An arginine on a helix supplies the only charged side chain at this site on an acyltransferase domain-containing protein from Gammaproteobacteria. The rest is largely hydrophobic and includes a strand near the N-terminus. The binder was a 65-residue miniprotein. Nothing here was made or tested in a laboratory, so all structures and binding effects are predictions.

Target sequence: MSSLLVFPGQGAQQPGMLHRLPTSALADACLRQASEVLGEDALALDSPQALARTRAVQLCLLIAGVANARVLLENGPGADYVAGLSIGAYPAAVVAGALDFGDALRLVSLRGELMQQAYPQGYGMTAIIGLELATVEALLARVHSPDNPVYLANINADSQVVIAGSDAAMAQVAELARSCGVGVAKRLAVSVPSHCPLLEQPAQVLAVAFSRVTLQPPR

Starting binder: SYYRIEFDGKTAYVEYDGNDIEADAPDGWTILDAKVDGNILTVTIQNDDDPDDKIKIYIFNLAAN

Structure prediction before any mutation:
């Protein structure tokens, strides 16, 4: 029997989720490391007020994902596969040994902070499908300016990238992407939709996990 | 906490603290078991063409709002 660990995206967060981690030295160590790296009390991230901000949501999902996985795997053979939807790719990579937990904390904190700064009124997110990451990054560099910002927000899969920025900058990137022959550029309001709010992410994650296992099994 | 789990060969239904979760097995696979422990949903699936080919799936951070 193989094991697959699945790490969900935004929408899976709950108030108090870090306070409800299993009683374990491994979970305590994750919380201590998170607090040290972030320079703030990690347990303050899971209040209803904090979770109104995407930075706290993303950090809670990362910390809880890693802590729960380490406790689950403590006395077992380890995971055969890992998968993650959007932000869930970060705890998946940490558990697979592909990304240091401290580095993941820094990356997620920085991206969350930049996304919060980029999301006043007149800002949003757009999915770009059908271009490689390097091509999208080049388009972002051409369009971005201090008065018209646009950033790379997420990498969901090969040739599926999420950008975030002003409505004008995102529209310019989308137009350039279409002239490069990309199939789709869609403005997003929230996470990728599915058939049920809670099960949308598990169902999508299962589909993504089988795709990753078929092409390149993670470790 | 309180939960109730029902499943058939293709779909698992989970009620957890007033929230409902539904998960579908991929084509060619059958759900053998589903359970919740803490905030982890565990689903076991079996390949329809190979009974010894089973995957235990752990879904973390079960949302309950």
């Amino acid at each position: 029997m193989s094991s697959l660990l699945v790490f969900p995206g935004q929408g899976a967060q709950q108030p108090g989720m870090l306070h409800r981690l299993p009683t374990s030295a491994l979970a305590d160590a994750c919380l201590r490391q998170a607090s040290e790296v972030l320079g703030e009390d990690a347990l303050a991230l899971d209040s209803p007020q904090a979770l109104a901000r995407t930075r706290a949501v993303q950090l809670c999902l990362l910390i809880a994902g890693v802590a729960n996985a380490r406790v689950l795997l403590e006395n077992g053979p380890g995971a055969d596969y890992v998968a993650g939807l959007s932000i869930g790719a970060y705890p998946a990579a940490v558990v697979a040994g592909a990304l240091d937990f401290g580095d993941a904390l820094r990356l997620v904190s920085l991206r969350g902070e930049l996304m919060q700064q980029a999301y006043p009124q007149g800002y949003g997110m757009t999915a770009i499908i059908g271009l490689e990451l390097a091509t999208v990054e080049a388009l972002l560099a051409r369009v971005h300016s201090p008065d018209n910002p646009v950033y790379l927000a997420n990498i969901n899969a090969d040739s599926q990238v999420v950008i975030a920025g002003s409505d004008a900058a995102m529209a310019q990137v989308a137009e350039l992407a279409r002239s490069c022959g990309v199939g789709v550029a869609k403005r997003l309001a929230v996470s990728v939709p599915s058939h049920c709010p809670l099960l949308e992410q598990p169902a999508q994650v299962l589909a993504v996990a089988f795709s990753r296992v078929t092409l390149q099994p993670p470790r | 906490s309180y939960y109730r789990i029902e499943f058939d060969g293709k779909t698992a239904y989970v009620e957890y603290d007033g929230n409902d979760i539904e998960a579908d097995a991929p084509d060619g696979w059958t759900i053998l078991d589903a359970k919740v422990d803490g905030n982890i949903l565990t689903v076991t699936i079996q390949n329809d063409d190979d009974p010894d080919d089973k995957i235990k799936i752990y879904i973390f951070n079960l949302a309950a709002n």

At the start, binder residues 54 to 60 formed a strand that paired with the target's through backbone hydrogen bonds to Ser2, Leu4 and Val6. Binder Tyr58 and Phe60 lay against the target's Leu5 and Leu72, and a loop then ran toward its Gln14. Each design made several swaps in the working design, the best binder so far, and was compared with it.

The first design swapped isoleucine 21 to alanine, phenylalanine 60 to glutamine and alanine 63 to proline, and predicted binding was much weaker. No reliable pose emerged. Phe60 had covered the target's Leu5, Phe7, Asn68, Ala69 and Leu72, a mostly nonpolar patch that probably suited glutamine poorly. Proline may also have constrained the loop.

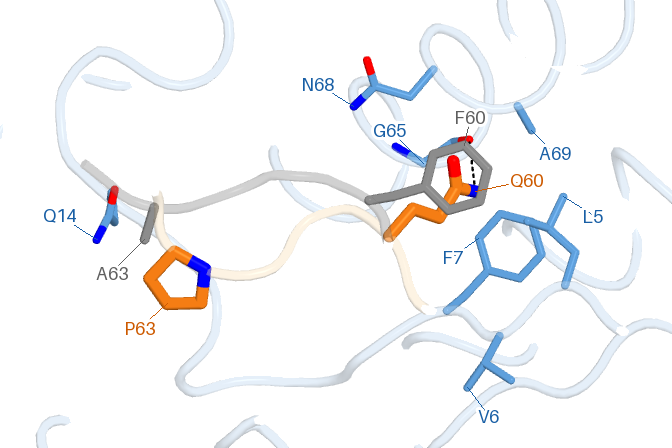
Phenylalanine 60 to glutamine and alanine 63 to proline near target Leu5, Phe7 and Gln14, with old side chains gray, new ones orange and target residues blue. In every panel, a dashed line is a polar contact in that particular model; the text follows the consensus of the predictions, so the two can differ.

Swapping phenylalanine 60 to valine, leucine 62 to phenylalanine and alanine 63 to lysine was predicted to be helpful. Valine, a good strand former, kept the backbone bond to target Val6 and covered a smaller patch of Leu5, Phe7 and Gly65. Phe62 and Lys63 only grazed target Gln14. The binder shifted, however, and its Asn39 gained contacts with the target's Arg20 backbone and Asn68, which may explain the benefit. This became the working design.

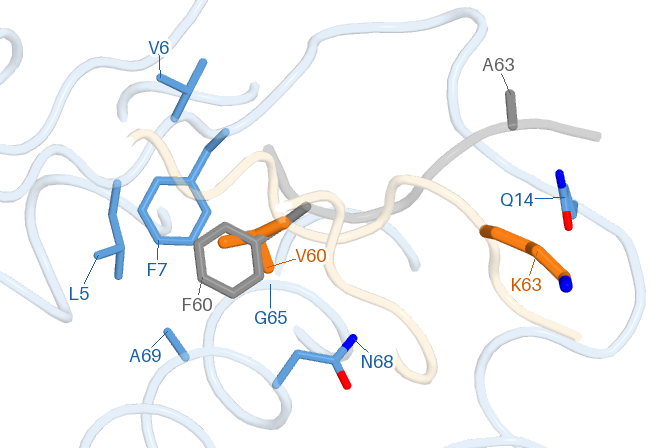
Phenylalanine 60 to valine and alanine 63 to lysine, with target Leu5, Phe7, Gln14 and Gly65.

With isoleucine 5 to asparagine, phenylalanine 7 to tyrosine, lysine 54 to glutamate and tyrosine 58 to phenylalanine, predicted binding was reduced. Binder positions 54 and 58 kept their contacts, while position 7 lost a faint touch on target Leu4. These small differences left the decline unexplained.

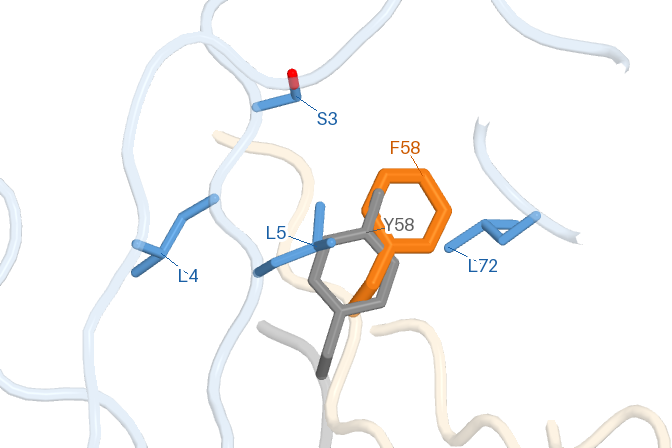
Tyrosine 58 to phenylalanine by target Leu5 and Leu72, with the old binder overlaid on the new pose.

The combination of arginine 4 to threonine, asparagine 39 to aspartate, isoleucine 59 to methionine and asparagine 65 to aspartate was predicted to destabilize the complex. Asp39 formed a salt bridge with target Arg20 but gave up the hydrogen bonds to that residue's backbone and to Asn68. An exposed ion pair may have been poor compensation.

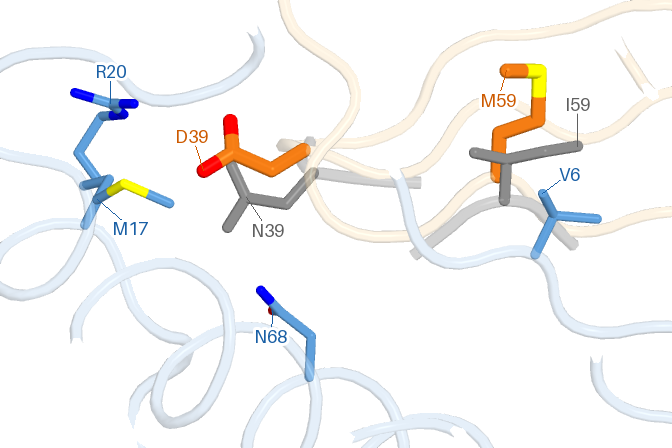
Asparagine 39 to aspartate and isoleucine 59 to methionine near target Val6, Arg20 and Asn68, with the old binder overlaid on the new pose.

Serine 1 to alanine, isoleucine 5 to methionine, glutamate 6 to leucine and isoleucine 59 to leucine were together predicted to be harmful. The pose moved, Leu6 made backbone bonds to target Val208 and Phe210, and Leu59 rested on target Val6. The added contacts did not account for the result.

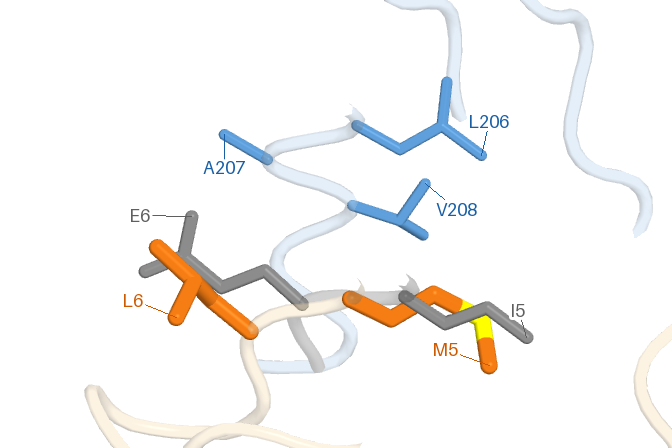
Glutamate 6 to leucine and isoleucine 5 to methionine near target Leu206 to Val208, with the old binder overlaid on the new pose.

After tyrosine 2 to tryptophan, glutamate 6 to aspartate and aspartate 8 to proline, predicted binding was weaker. Trp2 reached target Gln160, and binder position 8 lost a light touch on target Phe210. Aspartate forms strands poorly and proline restricts loops, so the cost may have lain in the binder's own fold.

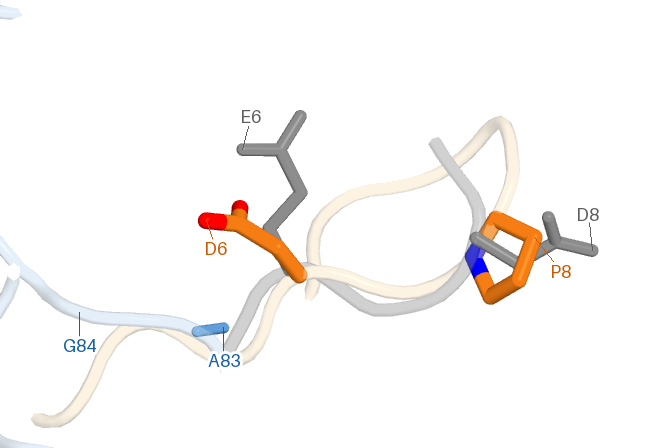
Glutamate 6 to aspartate and aspartate 8 to proline near target Ala83 and Gly84, with the old binder overlaid on the new pose.

A design with isoleucine 5 to leucine, valine 60 to phenylalanine, asparagine 61 to leucine and asparagine 65 to glutamine had reduced predicted binding. Phe60 regained its broad footprint, but binder Asn39 lost its hold on target Arg20 and Asn68, as though the ring competed for that space. Leu61 also lacked the asparagine's hydrogen bonds to the target's Leu61, Gly65 and Asn68.

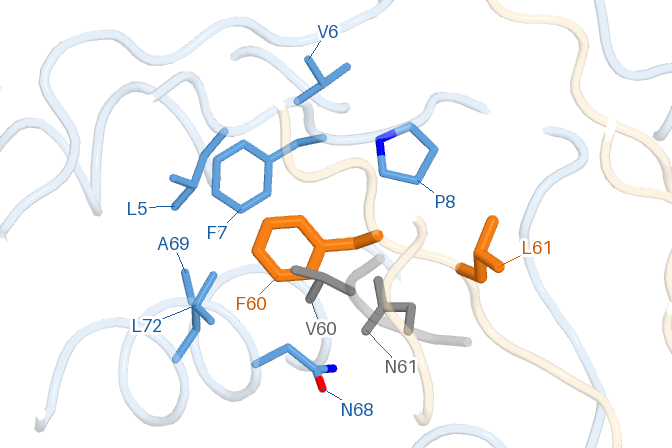
Valine 60 to phenylalanine and asparagine 61 to leucine, with target Leu5, Phe7, Asn68 and Leu72.

Arginine 4 to histidine and asparagine 61 to arginine were jointly predicted to stabilize the complex. Arg61 made no lasting contact, so the asparagine's bonds seemed dispensable, and His4 only brushed target Val205 and Leu206. In the shifted pose, binder Phe62 settled against the target's Gln14, Met17, Leu61 and Ala64. Burying that ring was a plausible source of the gain, and both swaps were kept.

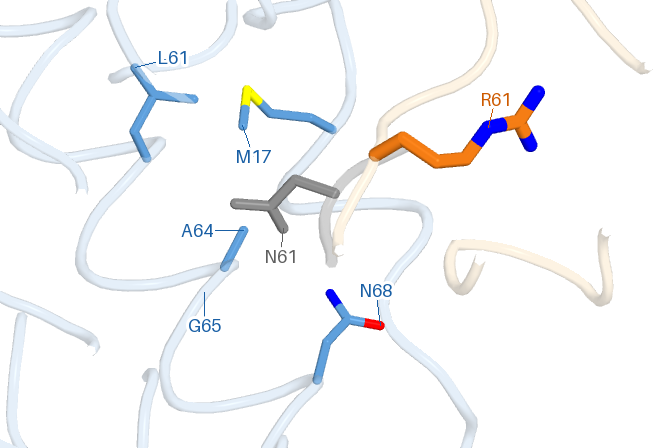
Asparagine 61 to arginine, with target Met17, Leu61, Ala64, Gly65 and Asn68.

Predicted binding was sharply reduced by aspartate 52 to glutamate, lysine 54 to isoleucine, phenylalanine 62 to leucine and alanine 64 to methionine. The complex could not be modelled with confidence. Leucine may have underfilled the pocket around target Met17, though the binder also lost the lysine side chain that had lain on target Met1.

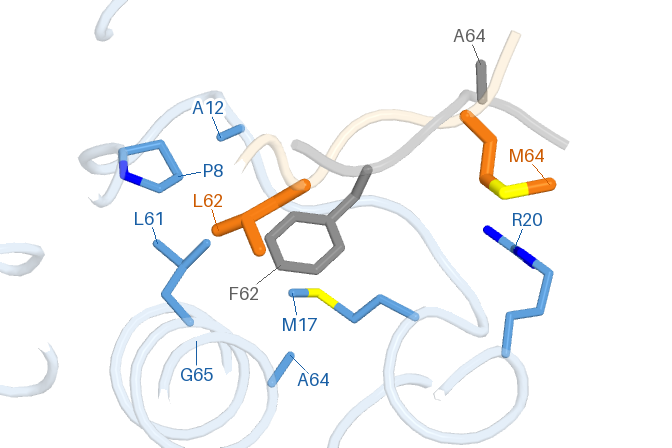
Phenylalanine 62 to leucine and alanine 64 to methionine near target Met17 and Leu61, with the variant overlaid on the earlier pose.

Swapping asparagine 39 to arginine, valine 60 to proline, alanine 64 to tyrosine and asparagine 65 to glutamate was predicted to be very harmful. No dependable pose was found. Val60 had been backbone-bonded to target Val6, and proline, which has no amide hydrogen to donate, probably disrupted that pairing.

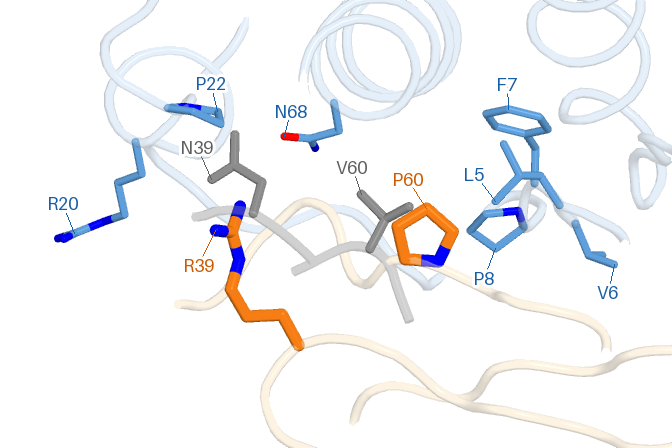
Valine 60 to proline and asparagine 39 to arginine, with target Val6, Phe7, Arg20 and Asn68.

Lysine 63 to asparagine with asparagine 65 to aspartate gave weaker predicted binding. Binder position 63 kept its backbone bond to target Arg20, and position 65 stayed peripheral. Binder Ile5 slipped off target Val6, but the contacts offered no clear cause. Once more, an acid near the arginine brought no evident benefit.

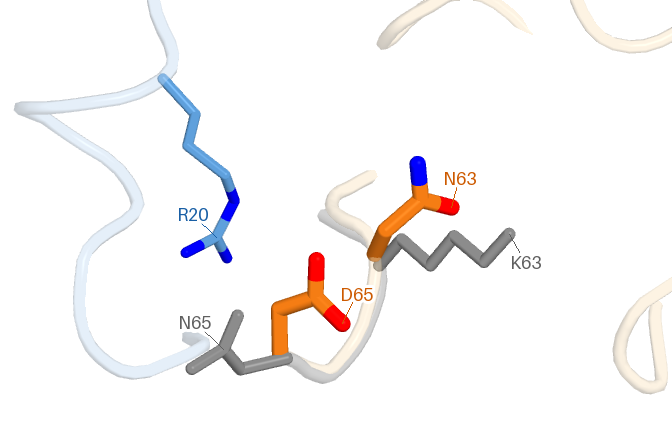
Asparagine 65 to aspartate and lysine 63 to asparagine beside target Arg20.

Isoleucine 55 to asparagine and isoleucine 59 to leucine were predicted to destabilize the complex severely. The pose became uncertain. Ile55 had only skimmed target Ser2, while Ile59 had rested on target Val6. Since Leu59 had earlier allowed a defined pose, the polar asparagine was the likelier cause, perhaps by weakening the pairing strand.

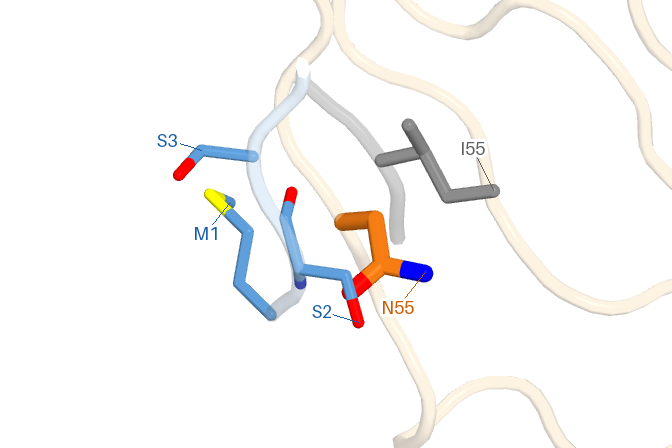
Isoleucine 55 to asparagine near target Met1, Ser2 and Ser3, with the variant overlaid on the earlier pose.

With tyrosine 3 to phenylalanine, aspartate 52 to isoleucine, isoleucine 57 to arginine and alanine 64 to serine, predicted binding was far weaker. The binder had no trustworthy placement. Its Tyr3 had contacted target Pro8, and its Ile57 target Leu4. Putting a charge against that leucine was probably costly.

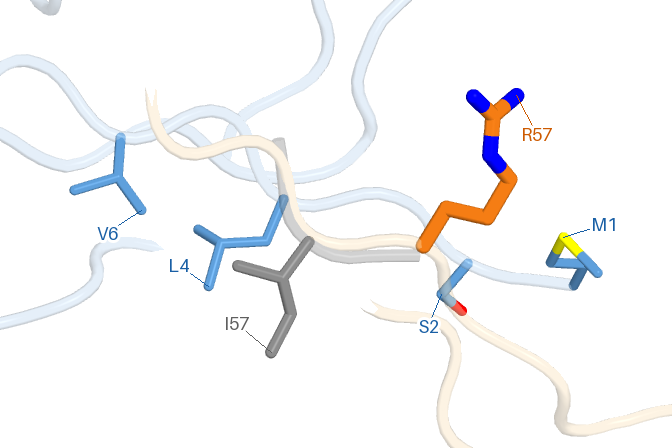
Isoleucine 57 to arginine near target Leu4 and Val6, with the variant overlaid on the earlier pose.

Tyrosine 13 to aspartate and phenylalanine 62 to tyrosine improved predicted binding. Binder position 13 stayed clear of the target. Tyr62 kept all the phenylalanine's packing and added a hydrogen bond to the backbone of target Gly65. This probably outweighed the loss of binder Asn39's bond to target Arg20, and the pair joined the working design.

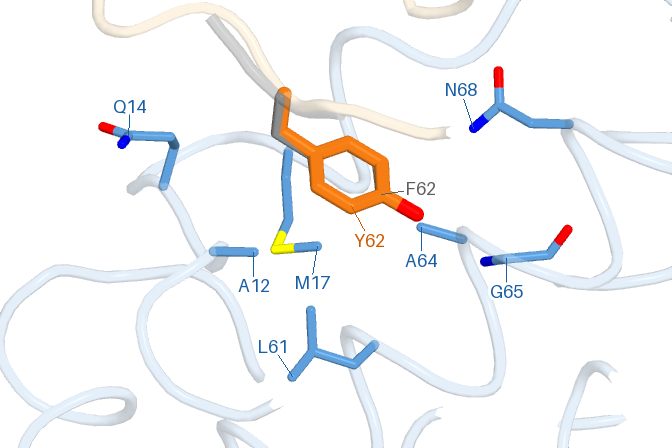
Phenylalanine 62 to tyrosine among target Gln14, Met17, Leu61, Ala64 and Gly65.

Phenylalanine 7 to isoleucine, asparagine 39 to arginine, lysine 56 to tryptophan and tyrosine 62 to histidine greatly reduced predicted binding. The shorter His62 lost target Gln14 and the Gly65 bond, and Ile7 no longer reached target Leu4. Arg39 bonded to the backbone of target Arg20 but brought two positive charges together. Any of these could have contributed, whereas Trp56 kept the lysine's contacts.

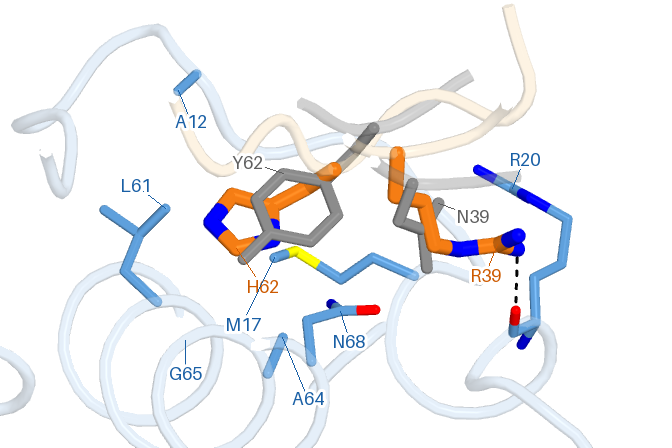
Tyrosine 62 to histidine and asparagine 39 to arginine, with target Met17, Arg20, Gly65 and Asn68.

The pair isoleucine 5 to phenylalanine and tyrosine 62 to leucine was predicted to be strongly harmful. Leu62 retained only target Met17, again suggesting that the pocket needed a large ring. Phe5 made no stable contact, and the binder's nearby Phe7 came off target Leu4.

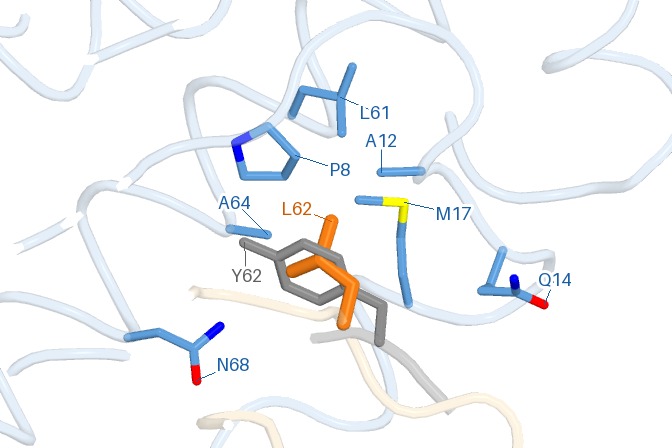
Tyrosine 62 to leucine, with target Gln14, Met17, Leu61 and Ala64.

Predicted binding was stronger with isoleucine 55 to tryptophan, lysine 63 to glutamate, alanine 64 to threonine and asparagine 65 to histidine. Where isoleucine had hardly reached target Ser2, the broad indole spread over Ser2, Ser3, Leu4 and Tyr81. The three loop swaps added no contacts, and position 63 lost its bond to target Arg20, so tryptophan was the likeliest contributor. All four were carried forward.

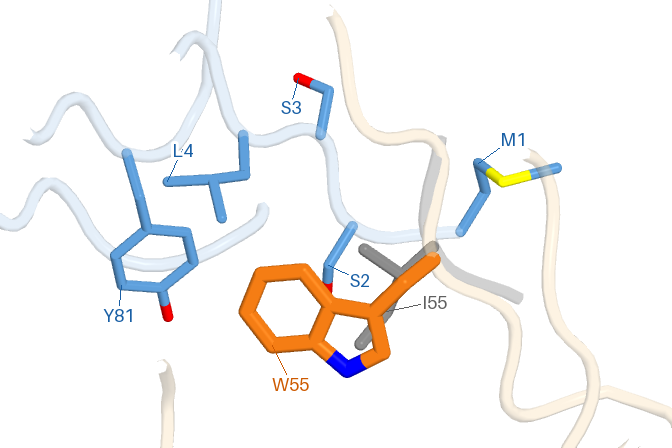
Isoleucine 55 to tryptophan, with target Ser2, Ser3, Leu4 and Tyr81.

Isoleucine 5 to glutamine, isoleucine 40 to leucine, tyrosine 58 to glutamate and glutamate 63 to glutamine were predicted to destabilize the complex greatly. Leu40 still met target Leu72, Gln5 lay on target Val6, and Gln63 bonded to target Arg20. Glu58 kept the strand pairing but lost target Leu72 and set a charge against Leu5, probably the main cost.

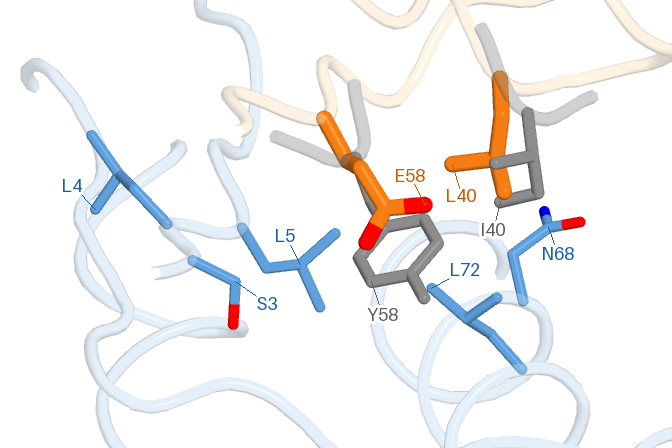
Tyrosine 58 to glutamate and isoleucine 40 to leucine, with target Leu5 and Leu72.

The best design overall was the one that introduced Trp55. Its interface was modelled with confidence, and its predicted binding was much stronger than at the start.

Final binder: SYYHIEFDGKTADVEYDGNDIEADAPDGWTILDAKVDGNILTVTIQNDDDPDDKWKIYIVRYETH

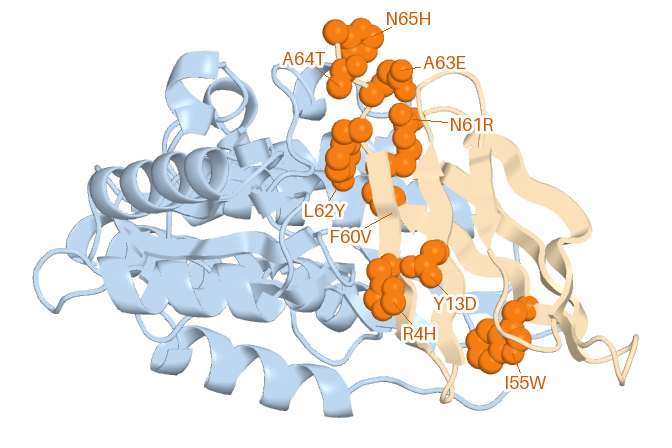
The final complex, with the target pale blue, the binder pale orange and side chains that differ from the start as orange spheres.

No swap was tried alone, so the lessons for individual positions remain inferences. The predictions favored an unbroken binder strand, paired through positions 54, 56, 58 and 60 with the target's Ser2, Leu4 and Val6. Large aromatics suited both ends: tryptophan at 55 against target Tyr81, and tyrosine at 62, filling the pocket by target Met17 and bonding to Gly65. Between them, the preferred side chains were isoleucine at 57 and tyrosine at 58, over target Leu4, Leu5 and Leu72, and a compact valine at 60. Binder Phe7 and Ile40 extended the hydrophobic cover, while a neutral asparagine at 39 bonded to target Asn68.

The predictions argued against proline in the pairing strand, charges at 57 or 58, asparagine at 55, glutamine at 60 and smaller side chains at 62. Despite the nearby target Arg20, they favored neither aspartate nor arginine at 39.